Engineer: The surface this antibody Fv covers is a largely helical patch, mixing charged and hydrophobic side chains, on a HigA family addiction module antidote protein from Lactobacillaceae.

Target: MRKIPTTKIGEVLTDEFMKPLGISEDSLATKLNIPTDKVKSILQDNLVITPDLSARLGRLFGVSRNYFLKLQEDIIRRKTTDQL

Starting design: VH: EVQLVESGPALVKPTQTLTLTCSFSGFSLSTSGVQVSWIRQPPGKALEWLALIYIGRRRTYITYSSSLKTRLTISKDTSKSQVVLTMTNMDPVDTATYYCARPDLKNFYSWQAFDLWGRGTLVTVSS VL: QPVLTQPPSASGTPGQRVTISCSGSSSIIGDNPVSWYQQVPGTAPKLLIYGNNKRPSGVPDRFSGSKSATSASLAISGLQSEDEADYYCAAKEGILTQERVFGGGTKLTVL

In silico complex, binder last:
């Protein structure tokens, strides 16, 4: 295997944001004003991050509004490059 | 098996600084995602949370009890697998059993709770 | 005035069901997972319930937890003499802080 993805959005959200603040899935859902099932989907990398969701996450966690969008774009680009 | 052991002086005089150490076996502070809290209990009284250190991949996060934060410092020594709490200007009302505790992060819903506790160490503040 | 309020005592006879309440604001109990601890005198606390209603391995299913927006409840069914202990609820003081608060504790007597 030539290139293996080492970063997933769910891992970043869990390990760099939620765990350090002790935030549960239900608490994150409350702060994002979305159903908990959608939070679970984000954490399992089963949901596409929209510009609105990225902006909400950025305000909540004190990072740029595009932080999670750019992370998603980088992951997609790496998968596309690996398939070529 | 993971274990936590508190150590420090049994007796402290008023105004002195208390230094407590939480020592670990069965896990390493060099591993990211480790959380440790200090909690105290005066004899016959309720549990009181004091401070927390979270050791992340990129940075360390520290939170103190709002009522005690000017008196508390928490730090890590990863080479010794230890967490250290200092509390300045001790007073007889600070007499308590001091515990270190952590969540067991095996379960996704346990991050907010204290699954593993040390046995505690009694600190008496008296002249 | 405590942030989380528990009754100072509770009692029951063997075999009964006993509940212990924990009251607080919706921004604490409503917004954050509640945990419960058992403390036998002279010992460290032991986790009974986390995430409002989940039991760690080794905790019998006669211990259960629930909550509403401003109250949490620990229920002990089939009460046994070894359940005589102090019981504490705990939660985070807000979603974005790691600061915790404990209730004042409830002394459970088994008659």
């Amino acid at each position: 295997m030539r290139k293996i993805p080492t970063t997933k959005i769910g891992e970043v959200l869990t390990d760099e944001f939620m765990k350090p603040l002790g935030i549960s899935e239900d608490s994150l859902a409350t702060k994002l004003n979305i159903p908990t099932d959608k939070v679970k989907s984000i954490l399992q990398d089963n949901l596409v991050i929209t510009p609105d969701l990225s902006a909400r996450l950025g305000r909540l966690f004190g990072v740029s509004r595009n932080y999670f969008l750019k992370l998603q774009e980088d992951i997609i680009r790496r998968k596309t490059t690996d398939q070529l | 098996e993971v274990q936590l052991v508190e150590s420090g002086p049994a007796l402290v005089k008023p105004t002195q600084t208390l230094t407590l150490t939480c020592s670990f076996s069965g896990f390493s502070l060099s591993t990211s995602g480790v959380q440790v809290s200090w909690i105290r209990q005066p004899p016959g009284k309720a549990l009181e949370w004091l401070a927390l250190i979270y050791i992340g991949r990129r940075r360390t996060y520290i939170t103190y009890s709002s009522s005690l934060k000017t008196r508390l410092t928490i730090s890590k020594d990863t080479s010794k697998s230890q967490v250290v709490l200092t509390m300045t200007n001790m007073d007889p009302v600070d007499t308590a059993t001091y515990y270190c505790a952590r969540p067991d992060l095996k379960n996704f819903y346990s991050w907010q709770a204290f699954d593993l506790w040390g046995r505690g160490t009694l600190v008496t503040v008296s002249s | 005035q405590p942030v989380l309020t528990q009754p100072p005592s509770a009692s029951g006879t063997p075999g009964q069901r006993v509940t212990i309440s924990c009251s607080g604001s919706s921004s604490i109990i409503g917004d954050n997972p509640v945990s419960w601890y058992q403390q036998v005198p002279g010992t460290a606390p032991k986790l009974l319930i986390y995430g409002n209603n989940k039991r760690p391995s080794g905790v019998p299913d006669r211990f259960s937890g629930s909550k509403s927006a401003t109250s949490a409840s620990l229920a002990i069914s089939g009460l046994q003499s070894e359940d005589e202990a102090d019981y504490y609820c705990a939660a985070k003081e807000g979603i974005l802080t790691q600061e915790r608060v404990f209730g004042g504790g409830t002394k459970l007597t088994v008659l």

How does the antibody sit on it?

Analyst: All structures and binding effects here are computed predictions rather than measurements. Numbering runs sequentially along each chain. Heavy CDR-H2 lies over target K19 and P20, while CDR-H3 reaches target T14, E25 and L43. The light loops cover target residues around G22, S27 and L60.

Engineer: What happens with light I95D and L96F in CDR-L3?

Analyst: That mutant ranks far worse than the start. Light I95 originally rests against target I23, S27, T30 and K31, and light L96 against target L60. The mutant has no reliably modelled pose. Burying aspartate's charge may be costly, but its effect cannot be separated from the bulkier phenylalanine's.

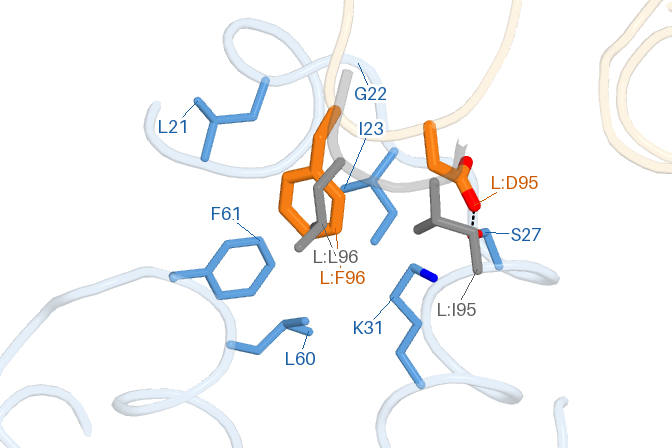
Light I95D and L96F near target I23, K31 and L60, with old side chains gray, new ones orange and target residues blue. Each close-up shows one of several predicted models, with close polar atoms joined by dashes; the text counts only contacts that most of the models share.

Engineer: And heavy Y109S with W111Y, in CDR-H3?

Analyst: The pair outperforms the start in silico and becomes the running best. Heavy S109 gives up tyrosine's hydrogen bond and packing with target E25. Heavy Y111 keeps only target K19, where tryptophan also met T14, M18 and I23. Elsewhere, heavy Y61 gains a hydrogen bond to target E16, light D31 a salt bridge with target K31, and light L96 contact with target F61. Smaller side chains may let the other loops settle, though neither replacement can be credited alone.

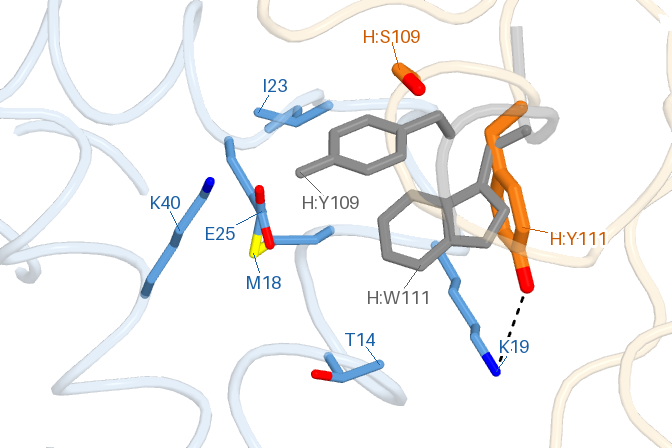
Heavy W111Y and Y109S near target M18, K19 and E25.

Engineer: What about heavy R57I in CDR-H2?

Analyst: It ranks better and is carried forward. Arginine's salt bridge with target E11 gives way to isoleucine lying against target D15, and light D31 loses its salt bridge too. These contacts don't readily explain the gain, although exposed salt bridges often contribute little because water competes for the charges.

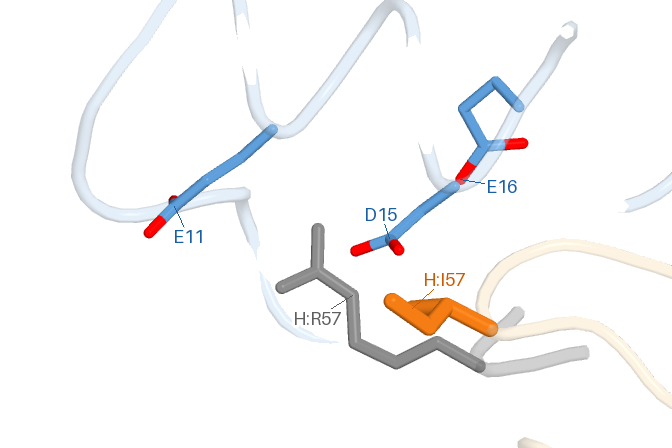
Heavy R57I beside target E11, D15 and E16.

Engineer: How does heavy F108Y fare alongside light N32E and Q98I?

Analyst: This is a better predicted binder, so all three join the running best. In CDR-H3, heavy Y108 retains target T14, E25 and L43, trades M18 and S24 for K40, and forms a backbone-to-backbone hydrogen bond with E25. In CDR-L1, light E32 hydrogen-bonds to target S27, which asparagine only grazed. In CDR-L3, light I98 stays against target L21, a suitably nonpolar partner, but loses glutamine's bonds to the target K19 and P20 backbone. Heavy Y54 also gains a hydrogen bond to target D15. This mutant alone cannot apportion the credit.

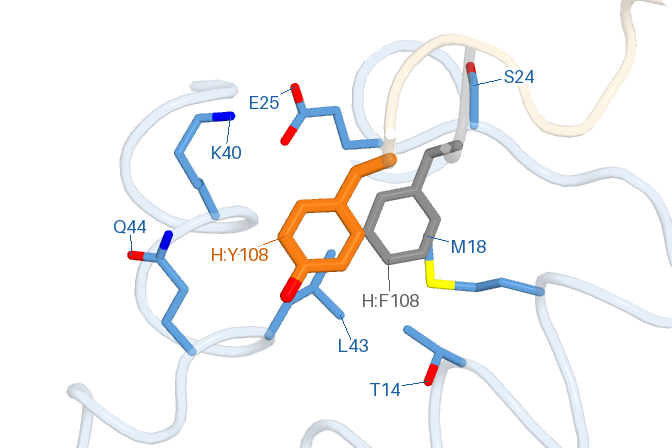
Heavy F108Y among target T14, E25, K40 and L43.

Engineer: What do heavy G56Y and Y108T do?

Analyst: Together they underperform in silico and are dropped. Heavy Y56 hydrogen-bonds to target D15, which glycine hardly reached, but heavy Y54 shifts its bond from that side chain to the backbone. Heavy T108 adds a hydrogen bond to target E25 while losing T14 and K40. The new bonds apparently fail to repay those losses.

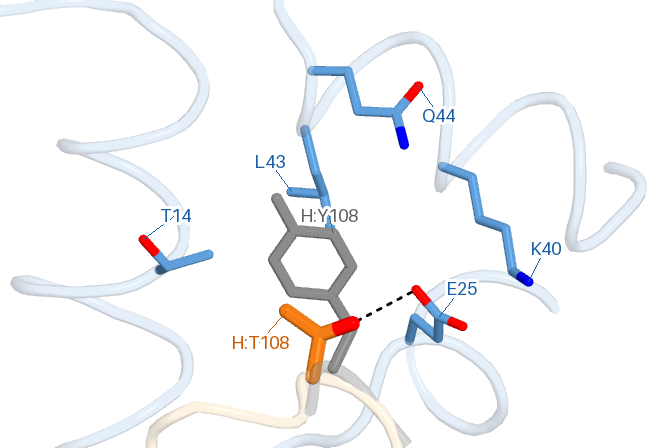
Heavy Y108T with target T14, E25, K40 and L43.

Engineer: And heavy Y54N with light I95K?

Analyst: That is a far poorer predicted binder. In the running best, heavy Y54 lies across target D15, K19 and P20, and light I95 against target I23, S27, K31 and L60. No dependable pose emerges for the mutant. Losing the ring could hurt, as could placing a positive charge near target K31.

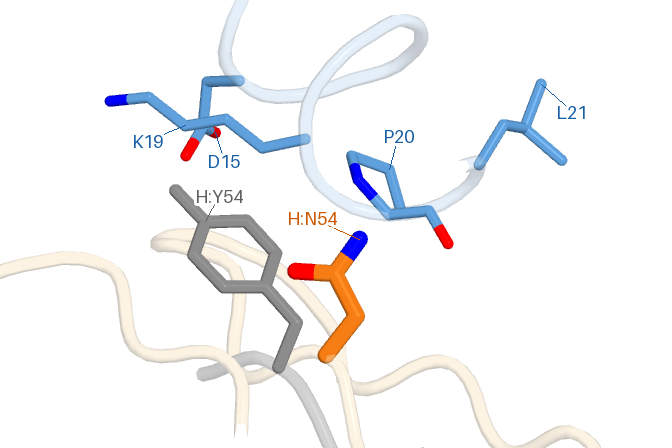
Heavy Y54N laid onto the earlier design's pose, near target D15, K19 and P20.

Engineer: What about heavy Y54F, R58Y and Y108E?

Analyst: They rank far worse, and the mutant's placement is uncertain. Heavy Y54 had hydrogen-bonded to target D15, and phenylalanine lacks its hydroxyl. Heavy R58 had bonded to target T7 and formed salt bridges with E11 and E16, which neutral tyrosine cannot make. Heavy E108 would put an acid beside target E25. Any of these might contribute.

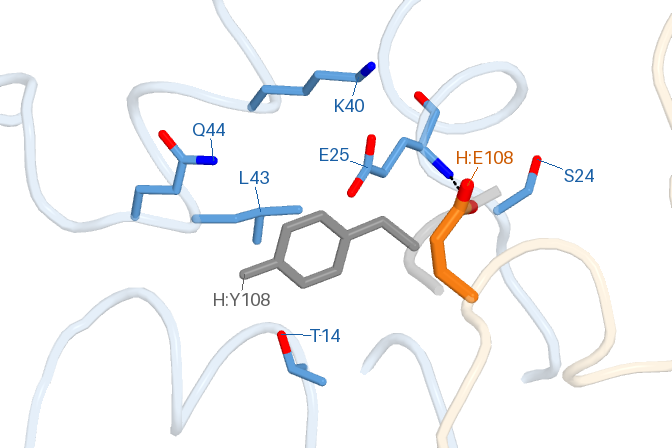
Heavy Y108E near target E25, K40 and L43.

Engineer: And heavy Y108F by itself?

Analyst: It underperforms the running best in silico. Phenylalanine preserves contact with target T14, E25 and L43, including the backbone bond, but loses K40. Only the hydroxyl differs, suggesting that tyrosine's polar tip helps by reaching that lysine.

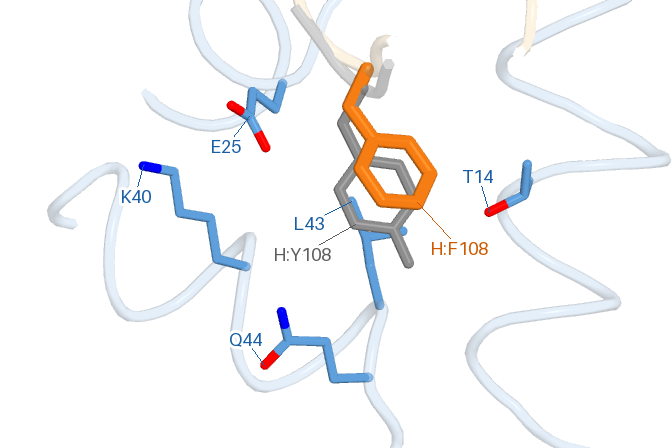
Heavy Y108F beside target T14, E25, K40 and L43.

Engineer: How about heavy G56T and Y108V with light P33A?

Analyst: The combination ranks far worse. Heavy T56 finds no lasting contact, and heavy Y54 loses target D15. Heavy V108 holds target E25 and L43 but not T14 or K40. Light A33 exchanges proline's packing against target S27 for a backbone hydrogen bond. Like threonine, valine may be too short to span the tyrosine's site.

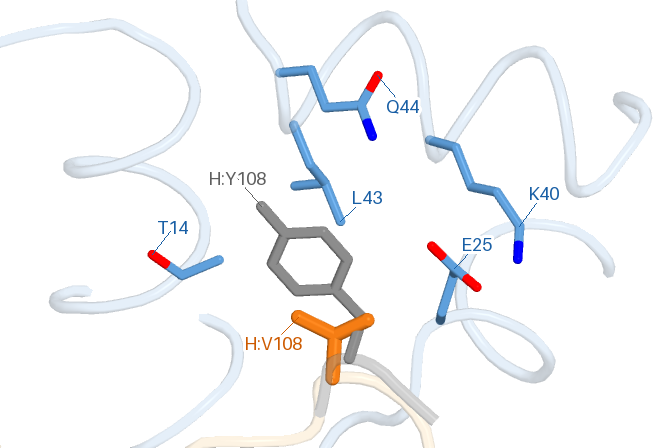
Heavy Y108V among target T14, E25, K40 and L43.

Engineer: What comes of heavy L52P with light L96I?

Analyst: A much poorer predicted binder. Heavy L52 in CDR-H2 only brushes target P20, and proline makes no stable contact. Light I96 meets target L60 in place of F61. Farther off, heavy Y108 loses target K40, and both it and heavy S109 lose hydrogen bonds to target E25. Proline may distort the backbone supporting the loops, but it is not isolated here.

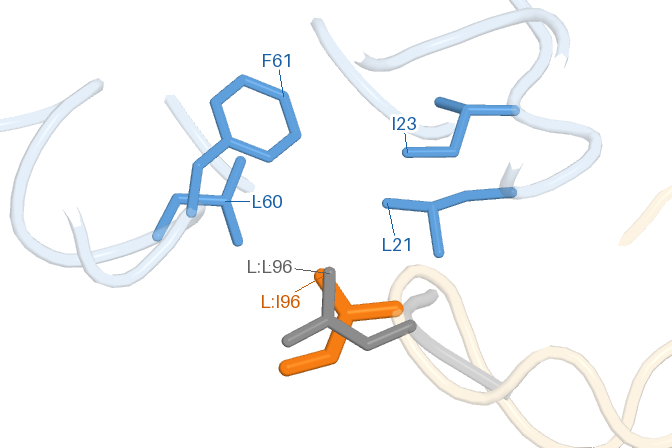
Light L96I near target L21, L60 and F61.

Engineer: And heavy L52Y alone?

Analyst: It ranks worse. Tyrosine presses against target P20, which leucine scarcely reached, and hydrogen-bonds to the target K19 backbone. However, heavy Q35 loses its own bond to that backbone, heavy L105 loses contact with the same lysine, and heavy Y108 loses its backbone bond to target E25. The larger ring seems to displace existing interactions.

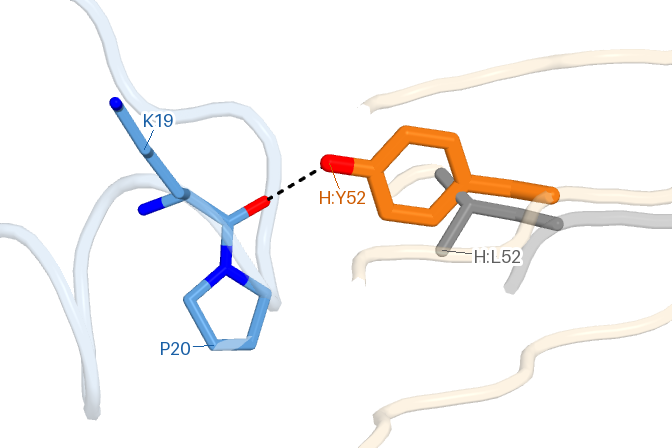
Heavy L52Y beside target K19 and P20.

Engineer: What about heavy Y61L and Y108P with light I95V?

Analyst: In silico, they underperform by a wide margin. Heavy Y61 had rested on target E16 and P20, whereas leucine just skims P20. Heavy P108 retains only target E25. Light V95 keeps target I23, K31 and L60 but loses S27. Thinner packing across these loops is a plausible cause.

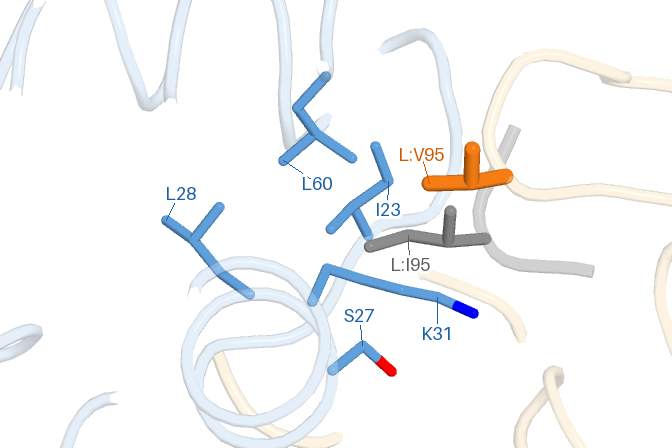
Light I95V with target I23, S27, K31 and L60.

Engineer: How does heavy Q112S do with light I95W and L96V?

Analyst: It ranks far worse. Heavy S112 touches target G22, where glutamine had hydrogen-bonded to target S24. Light W95 adds target L28, F61 and a bond to the L60 backbone, while light V96 loses target F61. Light K92 also loses its bond to the target G22 backbone. Tryptophan's broader reach doesn't rescue the combination, and its bulk may unsettle its neighbours.

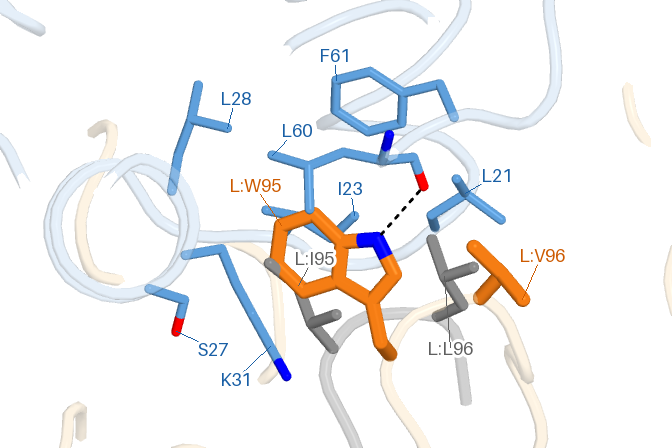
Light I95W and L96V near target I23, L28, L60 and F61.

Engineer: And heavy L105A, Y108D and Y111R, all in CDR-H3?

Analyst: This mutant is a far poorer predicted binder, without a trustworthy pose. Heavy L105 had leaned on target K19, and heavy Y111 in the running best covers target M18, K19, G22 and I23. The replacements shed nonpolar surface and could put like charges together, aspartate near target E25 and arginine near target K19.

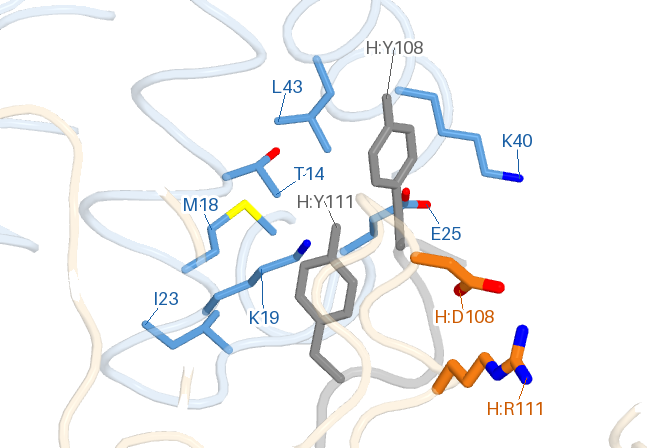
Heavy Y108D and Y111R near target M18, K19, E25 and K40.

Engineer: What do heavy Y54T, I57L and L105P give?

Analyst: They rank far worse, and the new contacts can't be modelled reliably. Heavy Y54 and L105 had both touched target K19, while heavy I57 lay against target E11 and D15, bonding to the latter through its own backbone. Ring loss, altered branching or proline's constraint on CDR-H3 could each be responsible.

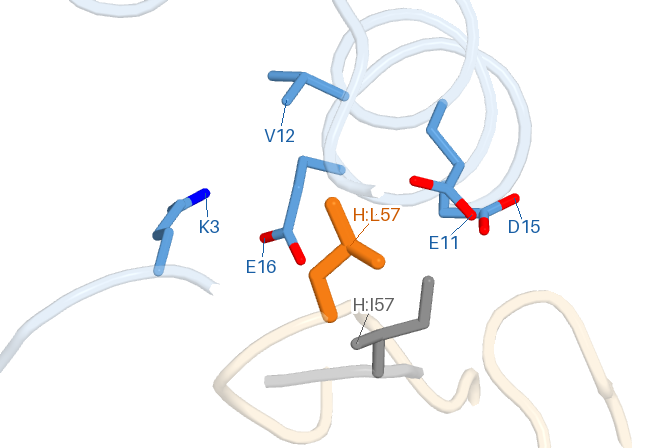
Heavy I57L beside target E11, D15 and E16.

Engineer: Which design is best overall?

Analyst: The one carrying heavy R57I, F108Y, Y109S and W111Y with light N32E and Q98I. It ranks far better than the start, and its interface is predicted with confidence.

Final design: VH: EVQLVESGPALVKPTQTLTLTCSFSGFSLSTSGVQVSWIRQPPGKALEWLALIYIGIRRTYITYSSSLKTRLTISKDTSKSQVVLTMTNMDPVDTATYYCARPDLKNYSSYQAFDLWGRGTLVTVSS VL: QPVLTQPPSASGTPGQRVTISCSGSSSIIGDEPVSWYQQVPGTAPKLLIYGNNKRPSGVPDRFSGSKSATSASLAISGLQSEDEADYYCAAKEGILTIERVFGGGTKLTVL

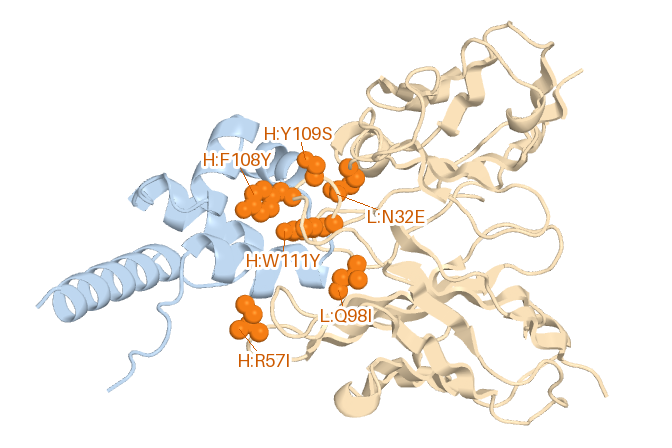
The whole final complex, with the target pale blue, the binder pale orange and side chains differing from the start as orange spheres.

Engineer: So what does this target want from a binder?

Analyst: Single replacements give the clearest guidance. The predictions favor tyrosine over phenylalanine at heavy 108, spanning target T14, E25, K40 and L43. They favor isoleucine over arginine at heavy 57, despite its acidic surroundings, and leucine over tyrosine at heavy 52.

The rest is inferred from contacts and combined replacements. Around target K19 and P20, the predictions favor aromatic and aliphatic cover from heavy Y54, Y61, L105 and Y111. Aliphatic light I95, L96 and I98 suit the hydrophobic patch of target L21, I23, L60 and F61. Polar partners complete the interface, with heavy R58 meeting target E11 and E16, small heavy S109 meeting target E25, light E32 meeting target S27, and light K92 meeting the target L21 and G22 backbone.

The predictions disfavor combinations that put charge at light 95 or heavy 108, remove the rings at heavy 54 or 108, or introduce proline into the heavy loops. They also disfavor added bulk that wins local contacts at the expense of its neighbours' bonds.